Interviewer: The target is ribonuclease VapC from Actinomycetota: MIVVGASVLVPALVDDGGSGALARERLLASDVHVPALADVEVLSAVRRAVLAGRLPAQRGAEALEDWSELTVERYPHLPLLPRAWQLRESVSAYDAQYVALAELLGVPLVTADARLSRAPGLRCAVDLLS

The starting nanobody, numbered sequentially along its chain, is: QLQLVESGGGLVQAGGSLRLSCTASGSVIIFGWFRQGPGKEREFVAVINWRLGITYYVDSVKGRFTISRDNAKNTLYLQMNSLKSEDTAVYYCAAAGSGKSGHRYWGKGTRVTVSS

Predicted starting complex, target first:
């Protein structure tokens, strides 16, 4: 059981290189848990890639279809707010939702963002995918 | 609930070939193979992104094993060539796809034994 950041989710859906391969291996190995925010973050990252010309629009649409069919456990944000607030000097509000969820569940947070793996004050294991 | 049914395991001589199959009862997004050798932890073998057909292998099997798919039969294959005694294991297929609760689905495993 793992909590997974968008930095792993998006490459698993769209990247045909090493980042995507590592992400897919990791997502296949464990049950995946995310804050509901993950849906918006996946959408935003795919949208940004398409608008920047890094991803064809059809590939973006297919990635979102795959995301909608990929089974993940989604969690509401309100129960996580008190802990996310405590983390305000260490990580962004968005990252704090993932961290707070991983802490609540007592499971690792899997991320490809090295800055998050170095953030002080976290109470969960951070598994940096590289 | 997604169900995975493996087949194709057996006894084979070193240098031989074997093809494993795994049929899924529902939609899959990420599909792959793991194996567990005697006294070892389960290890990754190969994965495919179902829609894109993009594959990835553990280094120890590159060039010898090929993962492939048949969309019409919703079936994943593992073609294993140039088999070595170290490839002896129970092989499990695993899938992430449609279903509930973020669950990953696993087959019951099929045994491959490579004899000298």
């Amino acid at each position: 059981m793992i909590v997974v950041g968008a930095s792993v989710l998006v490459p698993a859906l769209v990247d045909d290189g090493g980042s995507g391969a590592l992400a897919r291996e990791r997502l296949l190995a464990s049950d995946v848990h995310v804050p509901a925010l993950a849906d918006v973050e996946v959408l935003s990252a795919v949208r940004r890639a398409v608008l920047a010309g890094r991803l064809p629009a059809q590939r973006g649409a297919e990635a979102l279809e795959d995301w909608s069919e990929l089974t993940v456990e989604r969690y509401p944000h309100l129960p996580l707010l008190p802990r996310a607030w405590q983390l305000r000097e260490s990580v962004s509000a968005y990252d704090a939702q993932y961290v707070a969820l991983a802490e609540l569940l007592g499971v690792p947070l899997v991320t490809a963002d090295a800055r998050l793996s170095r953030a002080p004050g976290l109470r969960c294991a951070v598994d940096l995918l590289s | 609930q997604l169900q995975l049914v493996e087949s194709g395991g057996g006894l084979v001589q070193a240098g031989g070939s074997l093809r494993l199959s795994c049929t899924a009862s529902g939609s899959v997004i990420i599909f792959g193979w793991f194996r567990q050798g005697p006294g070892k932890e389960r290890e990754f073998v190969a994965v495919i992104n179902w829609r894109l057909g993009i594959t990835y292998y553990v280094d120890s099997v590159k060039g010898r094993f090929t993962i492939s798919r048949d969309n019409a039969k919703n079936t994943l294959y593992l073609q294993m060539n140039s088999l070595k005694s170290e490839d002896t294991a129970v092989y499990y297929c695993a899938a992430a796809g449609s279903g509930k609760s973020g669950h990953r689905y696993w087959g019951k495993g099929t045994r491959v034994t490579v004899s000298s």

Designer: All structures and outcomes here are computed rather than measured, so real binding may differ.

Interviewer: What does S101N do to complex formation?

Designer: It is predicted to favour it strongly. Binder Ser101 only grazes target Thr71, Val72 and Glu73, and asparagine adds a faint contact with target His33. The benefit may come from next door, where binder Lys100 gains a backbone hydrogen bond to target Thr71. This variant becomes the running best.

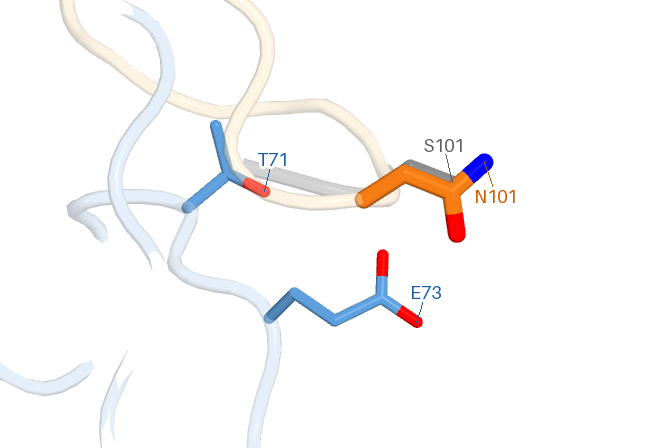
S101N beside target Thr71 and Glu73, with the old side chain gray, the new one orange and target residues blue. Throughout, dashed lines are the polar contacts of just the one model drawn; some don't hold up in repeat predictions, and the text doesn't count them.

Interviewer: Does A94F+H103K make the association less stable?

Designer: Yes, much less stable in the prediction, with no reliable bound arrangement. Binder Ala94 rests against target Leu28, and binder His103 hydrogen-bonds to target Asp31. Phenylalanine may crowd the leucine, or lysine may miss that bond. Neither mutation is kept.

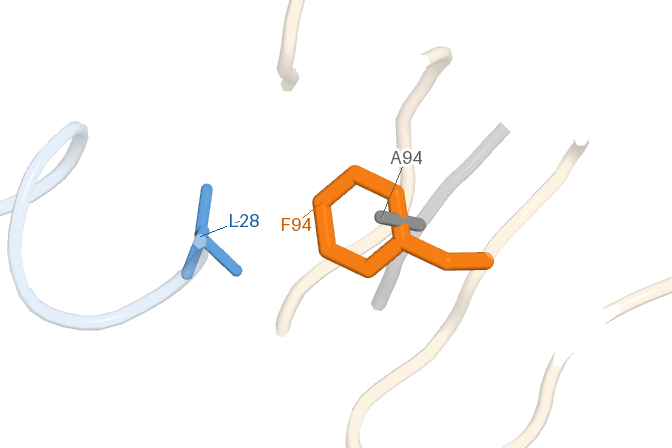
A94F beside target Leu28.

Interviewer: Does the K100N variant bind less or more avidly than the running best?

Designer: Far less avidly, as modelled. The backbone hydrogen bond from binder Lys100 to target Thr71 gives way to a glancing contact. Asparagine may prefer a different loop shape, moving the backbone out of position. Lysine stays.

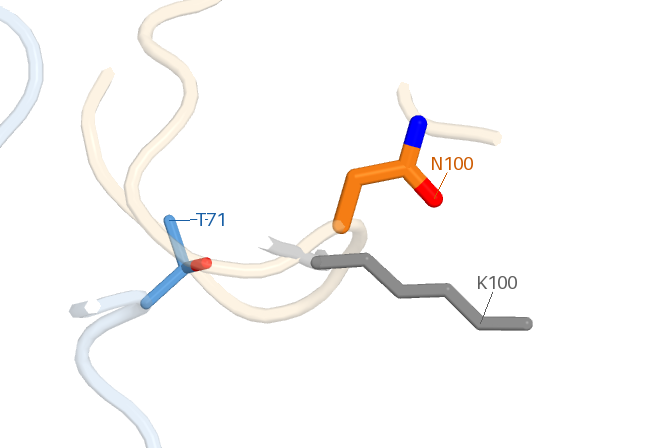
K100N next to target Thr71.

Interviewer: R51T+I54L: gain, loss, or wash?

Designer: A large predicted loss, and the binder's placement becomes uncertain. Binder Arg51 forms salt bridges with target Glu65 and Asp66, while binder Ile54 lies against target Asp16. Short, neutral threonine cannot replace those bridges, although leucine's different branching could also matter. Both mutations are dropped.

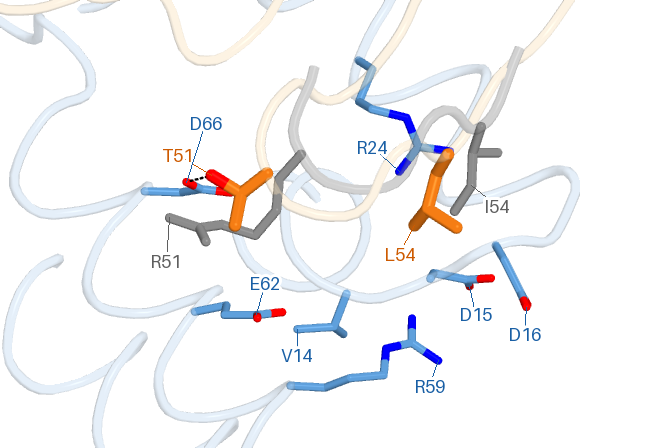
R51T+I54L with target residues including Asp16, Glu62 and Asp66.

Interviewer: How should I30R affect complex formation?

Designer: It is expected to disfavour it heavily. Binder Ile30 nestles against Arg24, Leu27 and Leu28 on a target helix, whereas arginine yields no convincing complex. A long, positive side chain probably fits poorly between leucines and another arginine, so isoleucine remains.

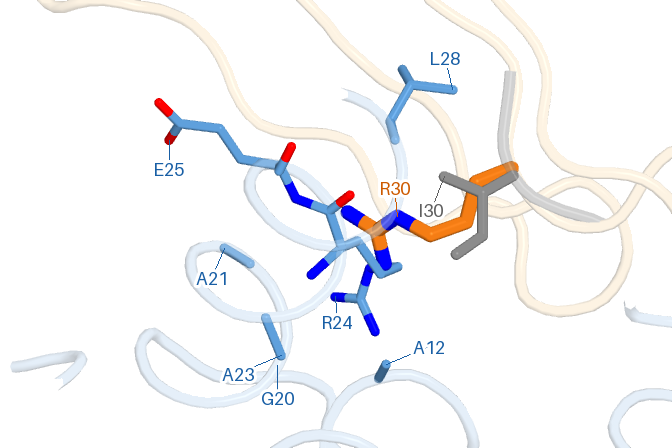
I30R laid onto the earlier design's pose, near target Arg24, Glu25 and Leu28.

Interviewer: Is the association less stable with Y56L+G97Y?

Designer: Yes, its computed stability falls sharply, leaving no dependable structure. Binder Tyr56 contacts target Ala21, and binder Gly97 bonds backbone to backbone with target Thr71. A ring replacing glycine could distort that pairing, and leucine could lose the alanine contact. The pair is set aside.

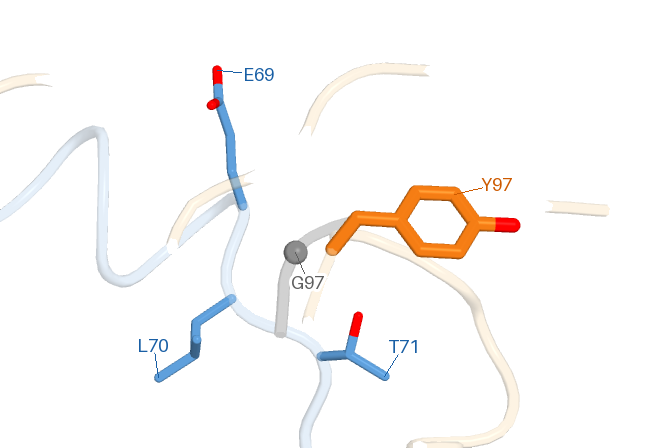
G97Y beside target Glu69, Leu70 and Thr71.

Interviewer: Would R51N+G97P bind more avidly or less?

Designer: Much less avidly, the prediction says, and its contacts cannot be trusted. Asparagine lacks the charge that binder Arg51 offers the target's acidic helix. Proline restricts the backbone and removes its amide hydrogen where binder Gly97 meets target Thr71. Either could be responsible, and neither carries forward.

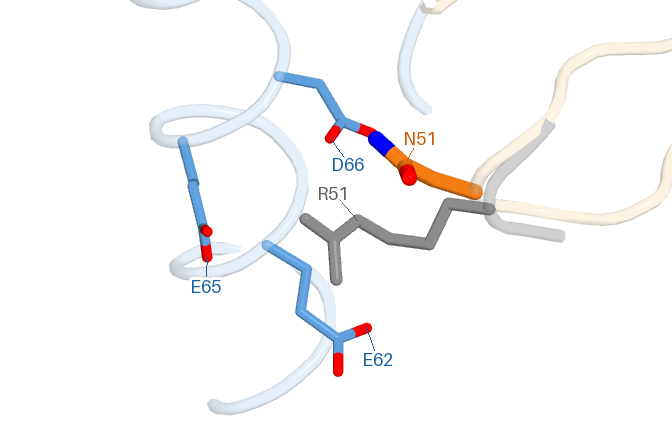
R51N overlaid on the earlier design's pose, with target Glu62, Glu65 and Asp66.

Interviewer: A quick check on R51E: gain, loss, or wash?

Designer: A heavy modelled loss, with no settled binding position. This isolates binder Arg51, which lies against target Glu62 and Asp66. Glutamate presumably turns attraction to that acidic helix into repulsion, so arginine is retained.

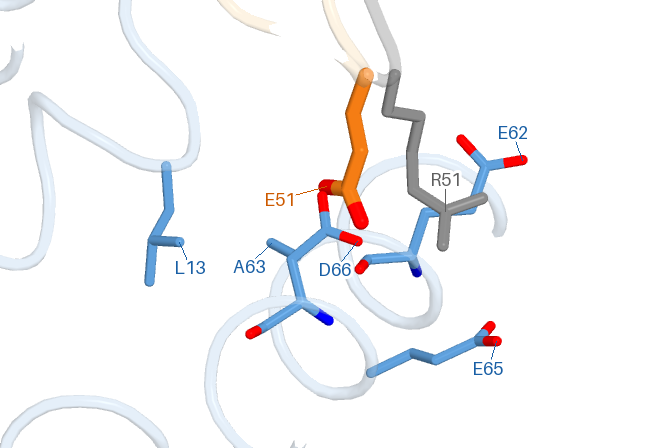
R51E placed on the earlier design's pose, near target Glu62, Glu65 and Asp66.

Interviewer: What is the forecast for complex formation with R51N+R104W?

Designer: It is predicted to be strongly disfavoured, and no clear complex emerges. Binder Arg104 hydrogen-bonds to the backbones of target Leu27, Ser30 and Thr71, a network tryptophan is unlikely to reproduce. Binder Arg51 is replaced too, so the blame cannot be divided. Both arginines stay.

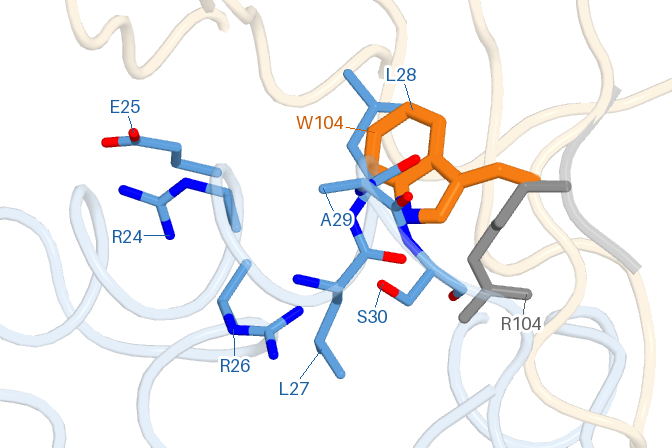
R104W laid onto the earlier design's pose, near target Leu27, Leu28 and Ser30.

Interviewer: Does F31M destabilise the association?

Designer: No, the association is predicted to become more stable. Binder Phe31 and its replacement both merely brush target Leu28, and binder Arg104 loses its hydrogen bond to the backbone of target Ser30. The contacts do not explain the improvement. F31M joins S101N in the running best.

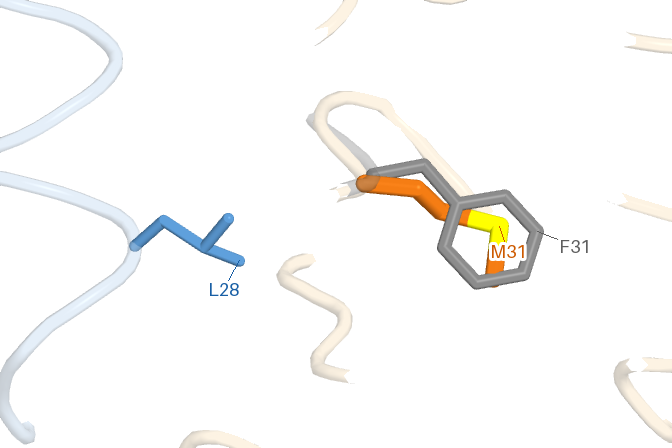
F31M beside target Leu28.

Interviewer: Is N49F+I54S less or more avid than that running best?

Designer: More avid, as computed. Binder Asn49 lies against target Arg24, and phenylalanine keeps that contact while reaching target Leu13. At binder position 54, serine replaces isoleucine's packing against target Asp16 with a hydrogen bond. A ring plausibly suits the leucine and a hydroxyl the carboxylate, but neither earns separate credit. Both carry forward, although binder Leu52 loses its contact with target Arg59.

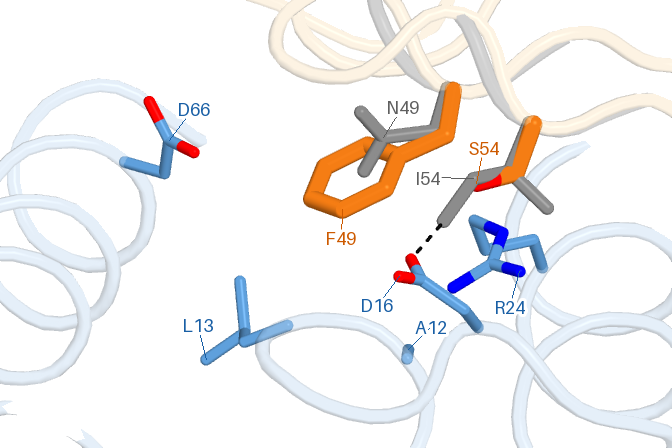
N49F+I54S with target residues including Leu13, Asp16 and Arg24.

Interviewer: How does complex formation respond to I30V+N101T?

Designer: It is expected to be much less favourable, with the binder's position unresolved. Valine shortens binder Ile30 where it meets target Leu27 and Leu28. Binder Asn101 makes only light contacts, but branched threonine might reshape its loop. Either change could matter, and both are discarded.

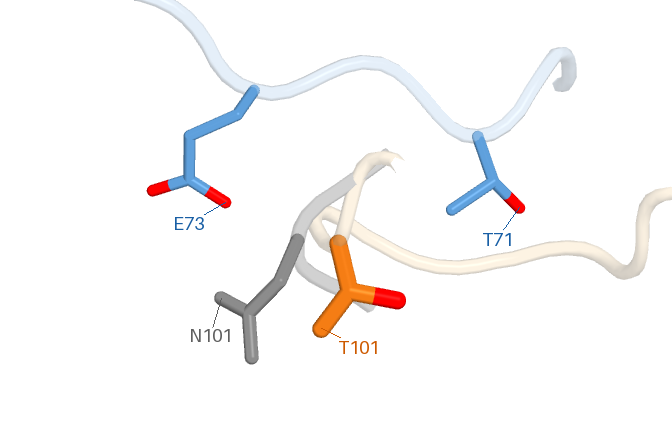
N101T near target Thr71 and Glu73.

Interviewer: Does the association lose stability with G97P+H103E?

Designer: Yes, a great deal in the model, which offers no credible arrangement. Proline may again disturb the pairing of binder Gly97 with target Thr71. Glutamate puts a negative charge where binder His103 bonds to target Asp31, probably inviting repulsion. The running best is unchanged.

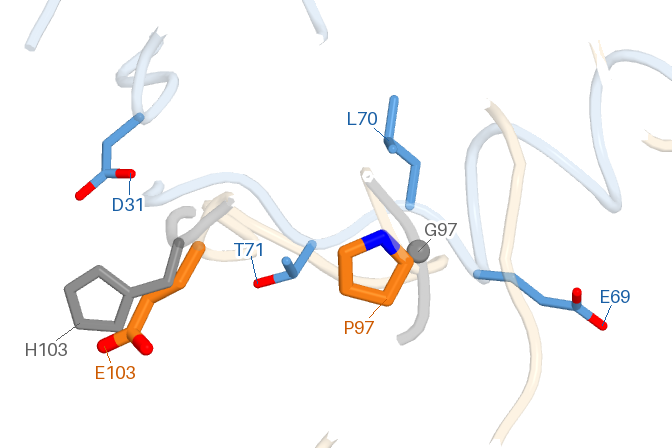
G97P+H103E overlaid on the earlier design's pose, with target Asp31, Glu69, Leu70 and Thr71.

Interviewer: Does G102M bind less avidly or more?

Designer: Far less avidly, by prediction. Binder Gly102 makes backbone hydrogen bonds with target Val32 and Thr71, while the methionine variant cannot be placed reliably. Such a close approach probably leaves little room for a side chain, so glycine stays.

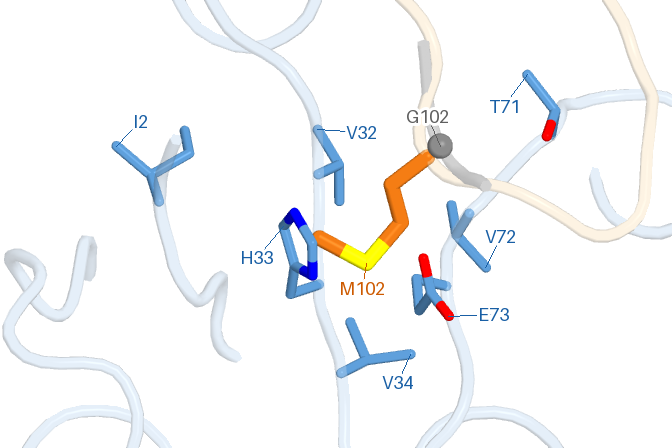
G102M placed on the earlier design's pose, near target Val32, His33, Thr71 and Glu73.

Interviewer: Is G32P a gain, a loss, or a wash?

Designer: A large computed loss, without a well-defined complex. Binder Gly32 only skims target Leu28, so direct contacts explain little. Proline may disrupt the nanobody's own backbone, and it is not kept.

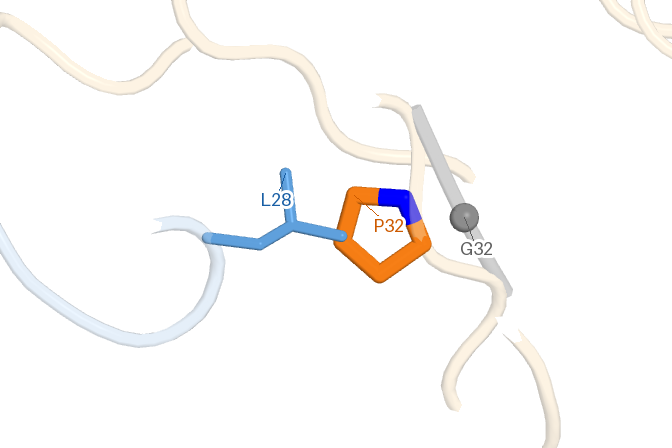
G32P near target Leu28.

Interviewer: Which design is best overall?

Designer: The one carrying F31M+N49F+I54S+S101N, which is predicted to bind far better than the start and has a confidently modelled interface. Its sequence is: QLQLVESGGGLVQAGGSLRLSCTASGSVIIMGWFRQGPGKEREFVAVIFWRLGSTYYVDSVKGRFTISRDNAKNTLYLQMNSLKSEDTAVYYCAAAGSGKNGHRYWGKGTRVTVSS

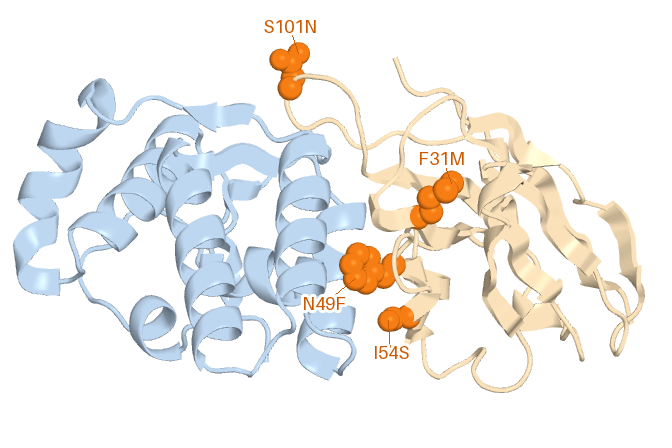
The whole final complex, with the target pale blue, the binder pale orange and side chains that differ from the start as orange spheres.

Interviewer: What does this target want from a binder?

Designer: The predictions favour nonpolar side chains around target Leu27 and Leu28, supplied by binder Ile30, Phe34 and a small Ala94. The target's acidic helix, at Glu62, Glu65 and Asp66, calls for a long, positive partner such as binder Arg51. As a pair, an aromatic at binder position 49 and a small hydrogen-bonding residue at 54 suit target Leu13, Arg24 and Asp16.

They also favour a binder loop, positions 97 to 104, whose backbone bonds to target Val32, Glu69 and Thr71. That means keeping binder Gly97, Lys100, Asn101 and Gly102, with His103 and Arg104 adding side-chain hydrogen bonds.

On the binder, single mutations argue against arginine at 30, proline at 32, negative charge at 51, asparagine at 100 and bulk at 102. Paired mutations suggest, less certainly, avoiding bulk at 94, proline or a ring at 97, and replacement of His103 or Arg104.